Changing a minibinder for a Flavobacterium lipocalin-like protein

A tyrosine stands on a strand of this Flavobacterium lipocalin-like protein, near a loop bearing two aspartates. More tyrosines and acidic side chains surround it, and a 72-residue minibinder lays its first helix across them. All structures and outcomes here are computed, and none is measured.

Target sequence: MKKRVLLFVSIVSLSLTFNSCSKDDDNGSSTSGNIAGKWIYLKQGEIVGGEEVLYPYENSCSSENDFTQIYSNGTLRDVYYNSTCSESIDNATWTRSGNMITVSYGPGESSTSEIIELTSTKLKVKYYDEVDEIYYLTEFLRD

Starting binder: SRMTRAERLRLFRLAPILKQGLAYVFGEEFVDTIRIYVEEGYVVLEHGDRVFRFNYEQMKKIKKIIEEIMAQ

Predicted starting complex, target first:
């Protein structure tokens, strides 16, 4: 492996671990927050070799942030802005059982994710994609 | 507007890899001249007035090529 590639990966990994540290809670021990709210997409990524690899969420619109609005009545809206900043909304329903949240976008389209962290400011979910056999991570910040 | 949440996640994880590969080959200053984002089932690369769209299968191949180049 080339030295620059190894160094680059090391630097990125180190940056991802700075600060915000204090958390040694897995298994939803920090999932007591209120899931209702406006959740701005902050990071997305995957688990590779047992390690989380997260990167900044890339919005298509340079002046608007994509978000998920979760309502306490069991509905939610995924709101996306395209490259010309036009809004697109995907409506869904959701249910929660423990730390598992199931979101349904219509007949035959639902997914279940594990809530890894849910605080007054942060929502982090883990989704297993059977097609690619990969755990995906999405991290949101409460607006 | 028809991407499922799963399809969006699959594409979103590949966009940063494309960005990383382009930075490796052409340098970080080149990356400042482009935009990479996910739209309508594509990873989209914009450079000047040129727009390139890669679907998921194309992006998987691109990822493999980038990984091979960076492992050399």

Each candidate derives from the best design so far, the parent sequence. Changed residues belong to the binder, and the partners they touch belong to the target.

Candidate 1. Ile36 to Val shortens a first-strand residue that grazes Glu58, while Tyr56 to Glu replaces a third-helix hydrogen bond partner of Asp132. The predicted effect is detrimental. Val36 still grazes Glu58, but Glu56 has no steady partner and the binder shifts. A carboxylate may be unwelcome near this acidic loop.

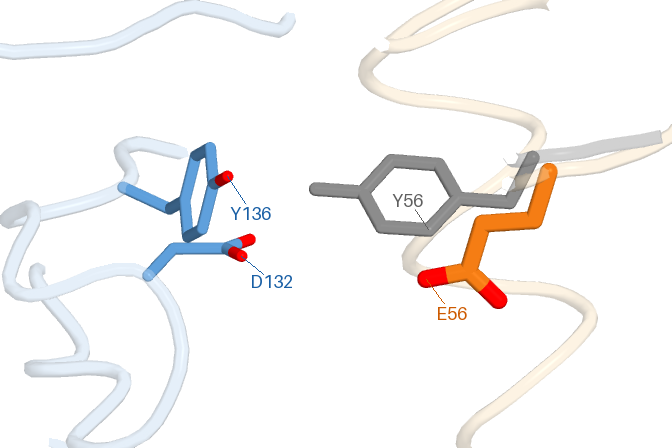
Tyr56 to Glu near target Asp132 and Tyr136, with the old side chain gray, the new one orange and target residues blue. Only one of the repeated predictions is pictured each time, with dashes for its possible hydrogen bonds; some don't hold up in repeat predictions, and the text doesn't count them.

Candidate 2. Asn55 to Asp, in a loop, and Ala71 to Val, in the third helix, alter residues without steady target contacts. Modelled binding moves upward, and this becomes the parent sequence. Val71 brushes Lys2 and Val5, and the binder shifts, letting its Arg35 hydrogen-bond to the target's Ser83 backbone. These contacts do not clearly explain the gain.

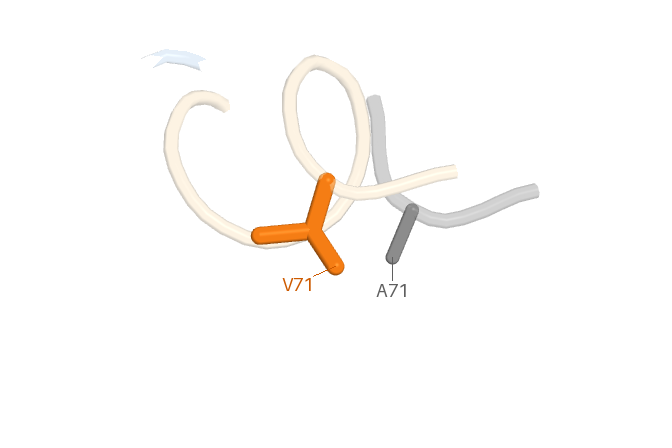
Ala71 to Val, with no target residue close enough to draw.

Candidate 3. Arg13 to His changes a first-helix residue that rests against Gln44 and Tyr136 and hydrogen-bonds to Thr138. Glu39 to Leu changes a strand residue skimming Ser83. Predicted affinity falls sharply. His13 meets Gly45 and Tyr136, Leu39 finds no partner, and binder Val38 loses its backbone bond to target Ser60. Disturbing both helix and strand may be too costly.

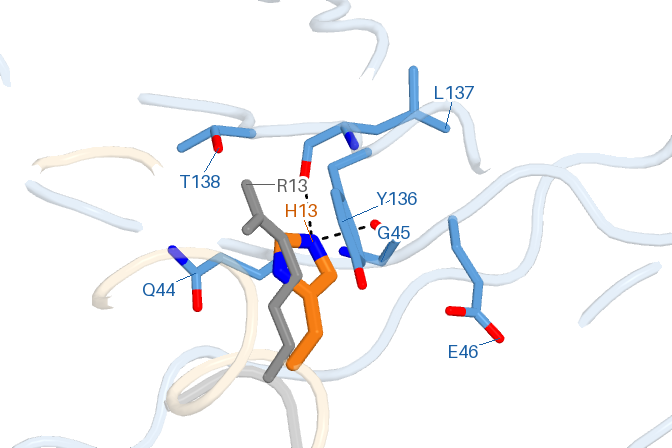
Arg13 to His among target Gln44, Gly45, Tyr136 and Thr138.

Candidate 4. Lys19 to Glu and Lys63 to Ser, in the first and third helices, replace salt bridge partners of Glu58 and Glu46, respectively. The model rates the pair neutral for binding. Both bridges vanish, but binder Ala6 and Leu9 settle against target Tyr127, which may compensate. The parent sequence stays.

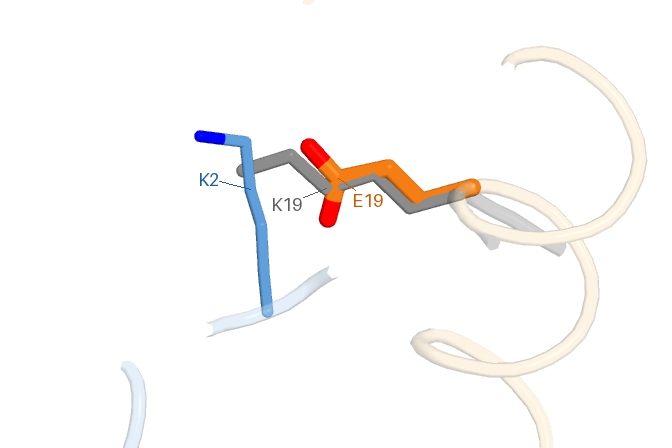
Lys19 to Glu with target Lys2, the old binder laid onto the new pose.

Candidate 5. Arg5 to Gln and Arg10 to Tyr both lie in the first helix. Arg5 bonds to Asp78, Tyr105 and the Glu109 backbone, while Arg10 bridges Asp129 and Asp132. This binder is predicted to be much weaker. It cannot be placed reliably, plausibly because neither neutral replacement can form salt bridges with the aspartates.

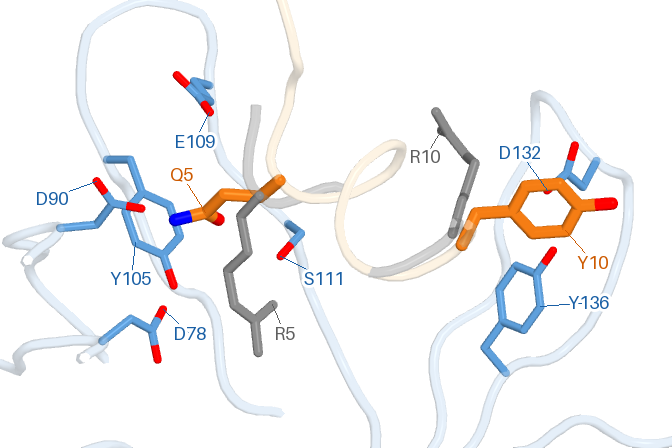
Arg5 to Gln and Arg10 to Tyr near target Asp78, Tyr105 and Asp132, with the variant laid onto the earlier pose.

Candidate 6. Arg5 to Gly removes that same side chain, Phe12 to Met replaces a first-helix ring lying against Tyr57, and Gln72 to Glu alters the terminus near Lys2. The computed effect is strongly detrimental. Met12 keeps Tyr57 and Glu72 has no steady partner, while Gly5 only grazes Asp90 and Tyr105. Glycine gives up arginine's bonds and may also loosen the helix.

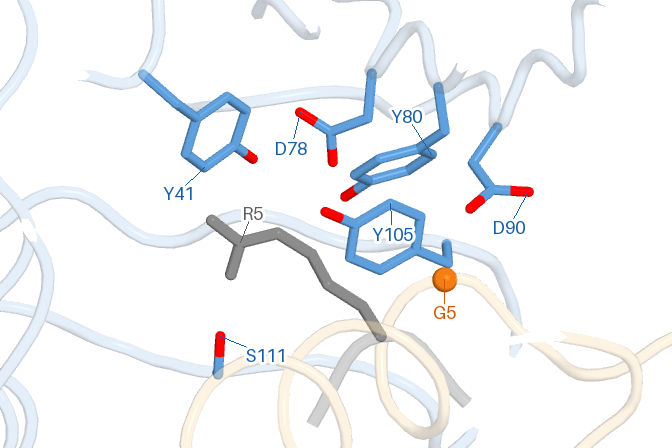
Arg5 to Gly near target Asp78, Asp90 and Tyr105.

Candidate 7. Arg8 to Lys changes a first-helix residue that leans on Tyr80 and bridges Asp90. On the strand, Arg35 to Ala removes a donor to the Ser60 and Ser83 backbones, and Glu39 to Arg reverses a charge beside Ser83. Modelled binding drops steeply. No dependable arrangement emerges, so the lost backbone bonds are only one possible cause.

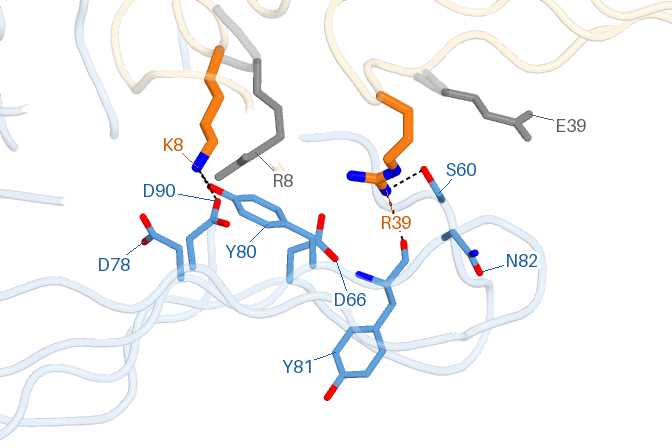
Arg8 to Lys and Glu39 to Arg near target Tyr80, Asn82 and Asp90.

Candidate 8. Phe12 to Ile and Arg35 to Leu make the partners of Tyr57 and of the two serine backbones aliphatic. Expected affinity is far below that of the parent sequence. Ile12 still meets Tyr57, but Leu35 has no steady contact. Leucine's side chain cannot donate hydrogen bonds, which suggests that the strand has lost an anchor.

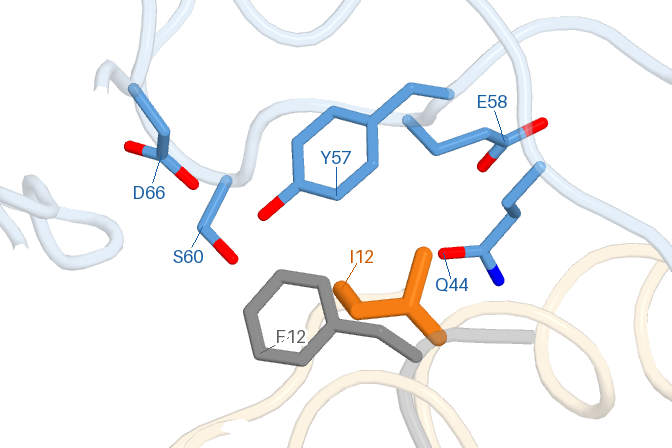
Phe12 to Ile near target Gln44, Tyr57 and Glu58.

Candidate 9. Leu9 to Ile changes a first-helix residue lightly touching Gln44 and Tyr80, and Phe12 to Glu puts an acid beside Tyr57. The model judges this a loss for binding. Ile9 reaches Tyr136 and Glu12 hydrogen-bonds to Gln44 and Tyr57, but binder Arg5 loses its bonds to target Asp78 and Tyr105. The new contacts apparently fail to repay the rearrangement.

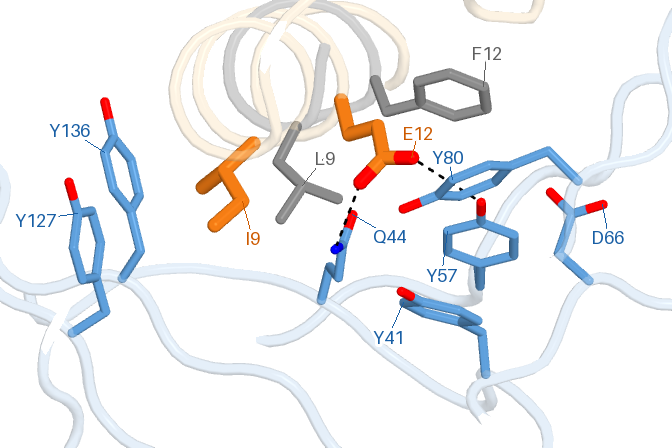
Phe12 to Glu and Leu9 to Ile among target Gln44, Tyr57 and Tyr136.

Candidate 10. Arg13 to His, beside Tyr136, now accompanies Ile17 to Phe, on the first helix against Tyr55, and Tyr56 to Asn, at Asp132. The result is a far weaker predicted binder. Phe17 keeps Tyr55, but His13 lacks the Thr138 bond and Asn56 loses Asp132. These losses may add up, although neither is tested alone.

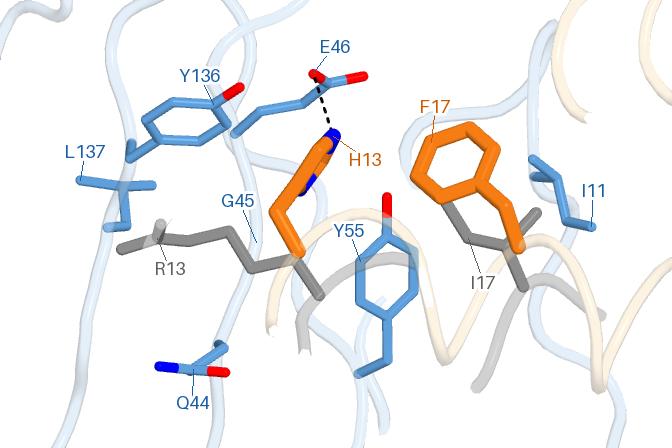
Arg13 to His and Ile17 to Phe near target Gly45, Tyr55 and Tyr136.

Candidate 11. Arg2 to Gly and Thr4 to Lys change opening-loop residues that brush Ser88 and Glu109, while Arg8 to Asn shortens the partner of Tyr80 and Asp90. The prediction is severely detrimental. The binder finds no trustworthy placement, perhaps because short, neutral asparagine cannot replace the Asp90 salt bridge.

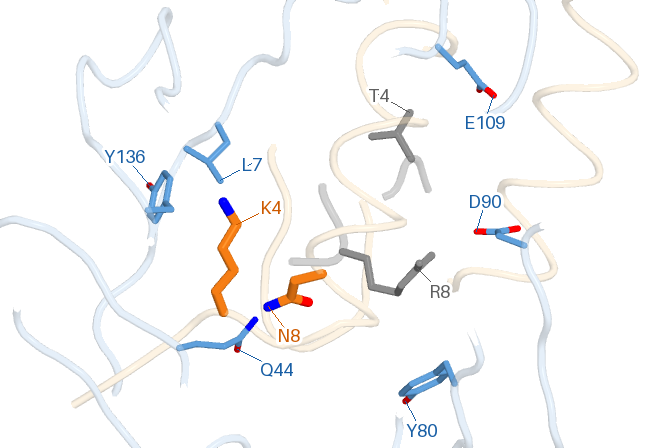
Arg8 to Asn and Thr4 to Lys near target Tyr80, Asp90 and Glu109.

Candidate 12. Arg10 to His replaces the partner of Asp129 and Asp132, Arg13 to Val that of Tyr136 and Thr138, and Gln72 to Trp the terminal neighbor of Lys2. Binding moves downward in the model. His10 and Val13 both touch Tyr136, and Trp72 has no steady partner. That packing probably cannot offset the lost salt bridges.

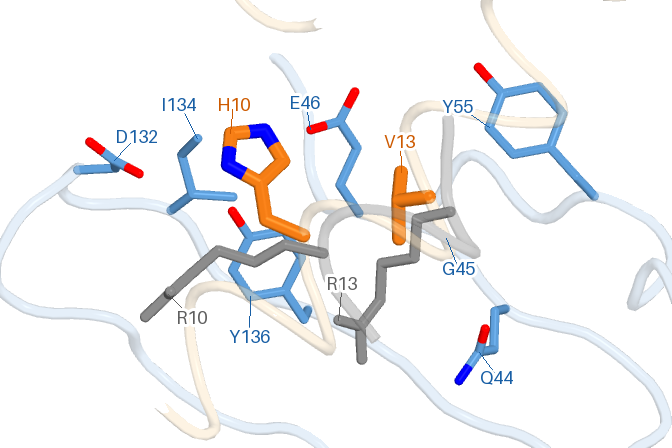
Arg13 to Val and Arg10 to His near target Glu46, Asp132 and Tyr136.

Candidate 13. Phe12 to Arg, Arg13 to His and Lys19 to Leu change the first-helix partners of Tyr57, Tyr136 and Glu58. Computed affinity roughly matches the parent sequence, which stays. Arg12 hydrogen-bonds to Tyr57 and bridges Asp66, His13 keeps Gln44 and Tyr136, and Leu19 only skims Glu58. Histidine is therefore tolerable here, possibly because the new salt bridge compensates.

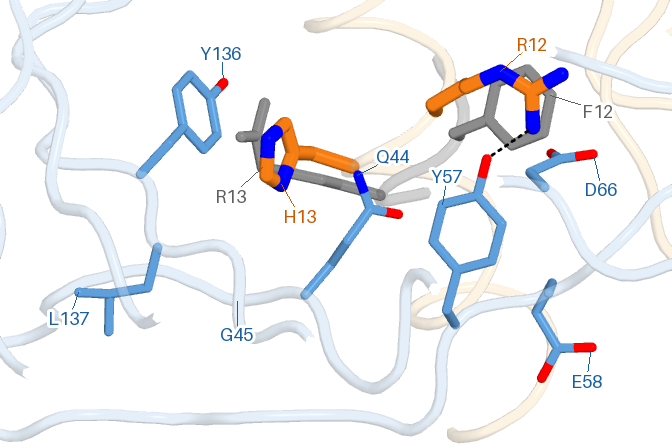
Arg13 to His and Phe12 to Arg near target Tyr57, Asp66 and Tyr136.

Candidate 14. Thr4 to Gly trims a light contact with Glu109, Arg13 to Met removes the charge beside Tyr136, and Val38 to Ile enlarges the strand residue bonded to Ser60. The model counts this against binding. Gly4 loses contact and Ile38 keeps its backbone bond. Met13 packs broadly but lacks the Thr138 bond, so wider packing may not replace polar contacts.

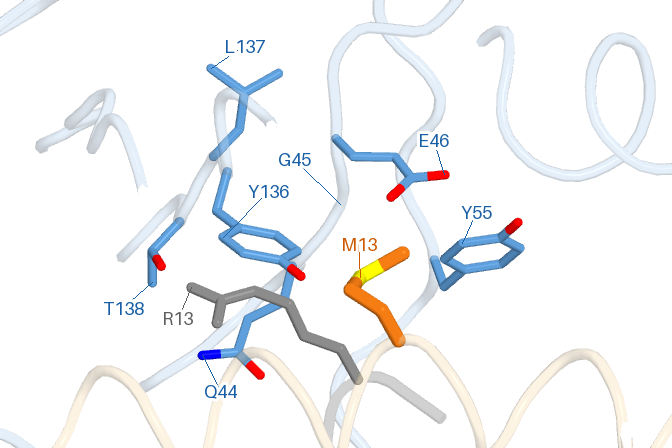
Arg13 to Met among target Gln44, Glu46, Tyr55 and Tyr136.

Candidate 15. Arg5 to Lys, Arg8 to Pro and Arg13 to Lys replace the partners of Asp78, Asp90 and Thr138. The predicted binder is much weaker than the parent sequence. Its position becomes uncertain. Proline probably distorts the helix, and lysine keeps arginine's charge without its flat, multiply bonding head.

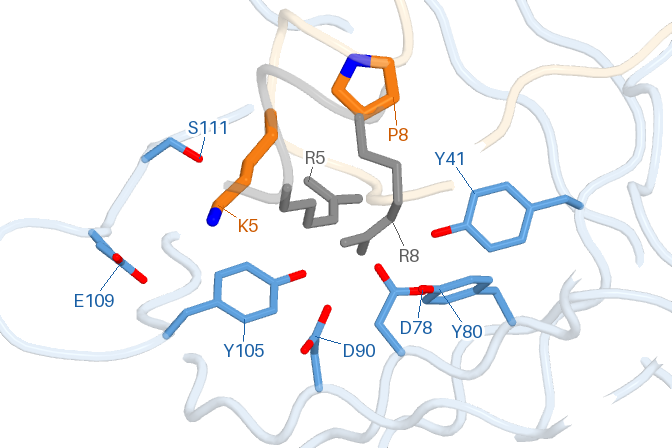
Arg5 to Lys and Arg8 to Pro near target Asp78, Tyr80 and Asp90, with the variant laid onto the earlier pose.

Candidate 16. Pro16 to Asp and Tyr24 to Phe change first-helix residues, the former against Tyr55 and Glu58 and the latter against Phe8. Tyr56 to Lys replaces the hydrogen bond partner of Asp132. The predicted effect is strongly beneficial, and this becomes the parent sequence. Asp16 keeps Tyr55, while Phe24 and Lys56 have no steady partners. The binder shifts: its Arg2 bridges target Glu109 and its Ala6 meets Tyr127, although its Arg5 leaves Asp78 and Tyr105. Removing proline may relax the helix, and lysine may suit the acidic surroundings, but no single change can be credited.

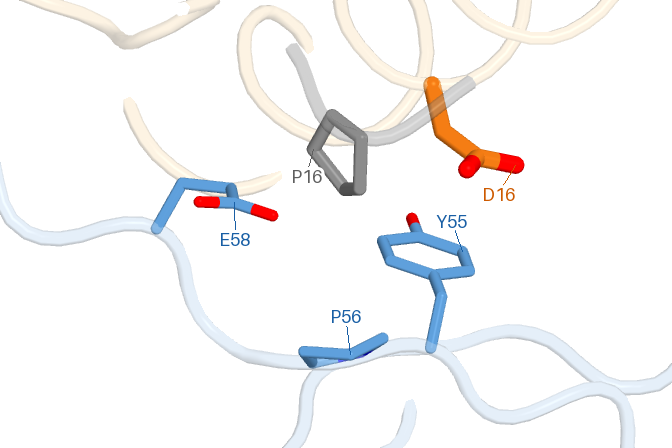
Pro16 to Asp near target Tyr55, Pro56 and Glu58.

Candidate 17. Ala6 to Phe and Leu9 to Ser change first-helix residues resting on Tyr127, with Leu9 also against Tyr136. Arg13 to Lys replaces what is now a salt bridge partner of Asp132. Modelled binding falls steeply. No reliable complex results. Phenylalanine may crowd a tight space, while serine offers the tyrosines little nonpolar surface.

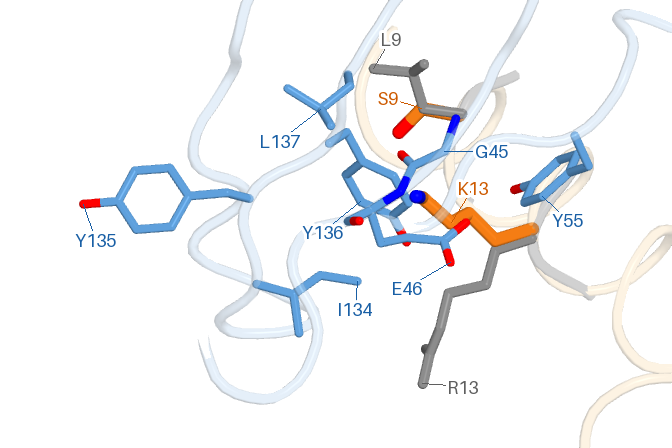
Arg13 to Lys and Leu9 to Ser near target Glu46, Ile134 and Tyr136, with the variant laid onto the earlier pose.

Candidate 18. Phe24 to Tyr and Val71 to Ala restore starting residues, and Lys64 to Glu reverses a third-helix charge. None of these positions has a steady target contact. Predicted affinity is about unchanged, so the parent sequence stays. Tyr24 meets Leu7, Ala71 brushes Arg4 and Glu64 remains free, suggesting that these positions are peripheral.

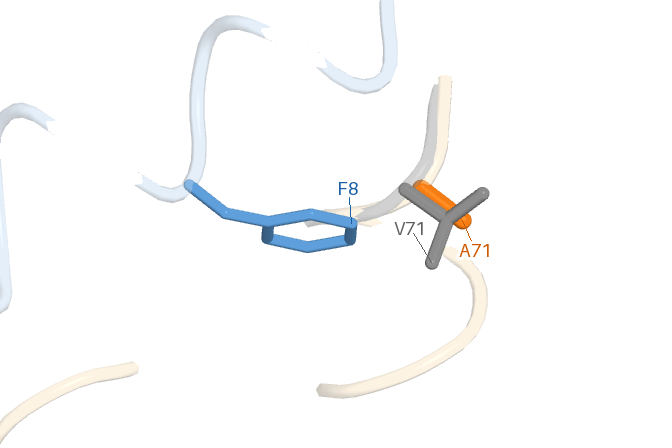
Val71 to Ala with target Phe8, the old binder laid onto the new pose.

The best design is candidate 16, predicted to bind far better than the start. It carries Pro16 to Asp, Tyr24 to Phe, Asn55 to Asp, Tyr56 to Lys and Ala71 to Val.

Final binder: SRMTRAERLRLFRLADILKQGLAFVFGEEFVDTIRIYVEEGYVVLEHGDRVFRFDKEQMKKIKKIIEEIMVQ

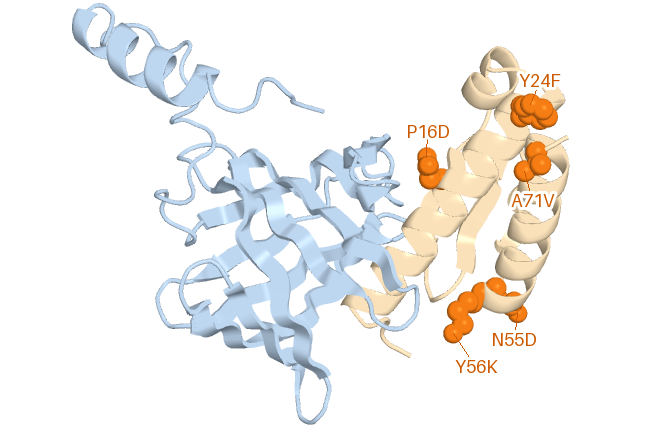
The final complex, with the target pale blue, the binder pale orange and side chains that differ from the start as orange spheres.

The predictions favor an arginine-rich face on the binder's first helix and the loop before it. In the final model, Arg2 pairs with target Asp90 and Glu109, Arg8 with Asp66, Arg10 with Asp129 and Arg13 with Asp132, while Arg5 hydrogen-bonds to Tyr41. Between them, small Ala6 and nonpolar Leu9 cover target Tyr127, with Leu9 also on Tyr136, and Phe12 lies against Tyr57. On the binder's strand, Arg35 and the Val38 backbone hold the target's Ser60 loop, supported by Tyr37 and Glu39.

The predictions disfavor combinations that replace Arg5, Arg8, Arg10 or Arg35, and lysine gives no assurance as a substitute. They favor the set containing Asp16 and Lys56, and show some latitude at positions 19, 24, 63, 64 and 71. Because every candidate combines changes, each single-position preference remains an inference.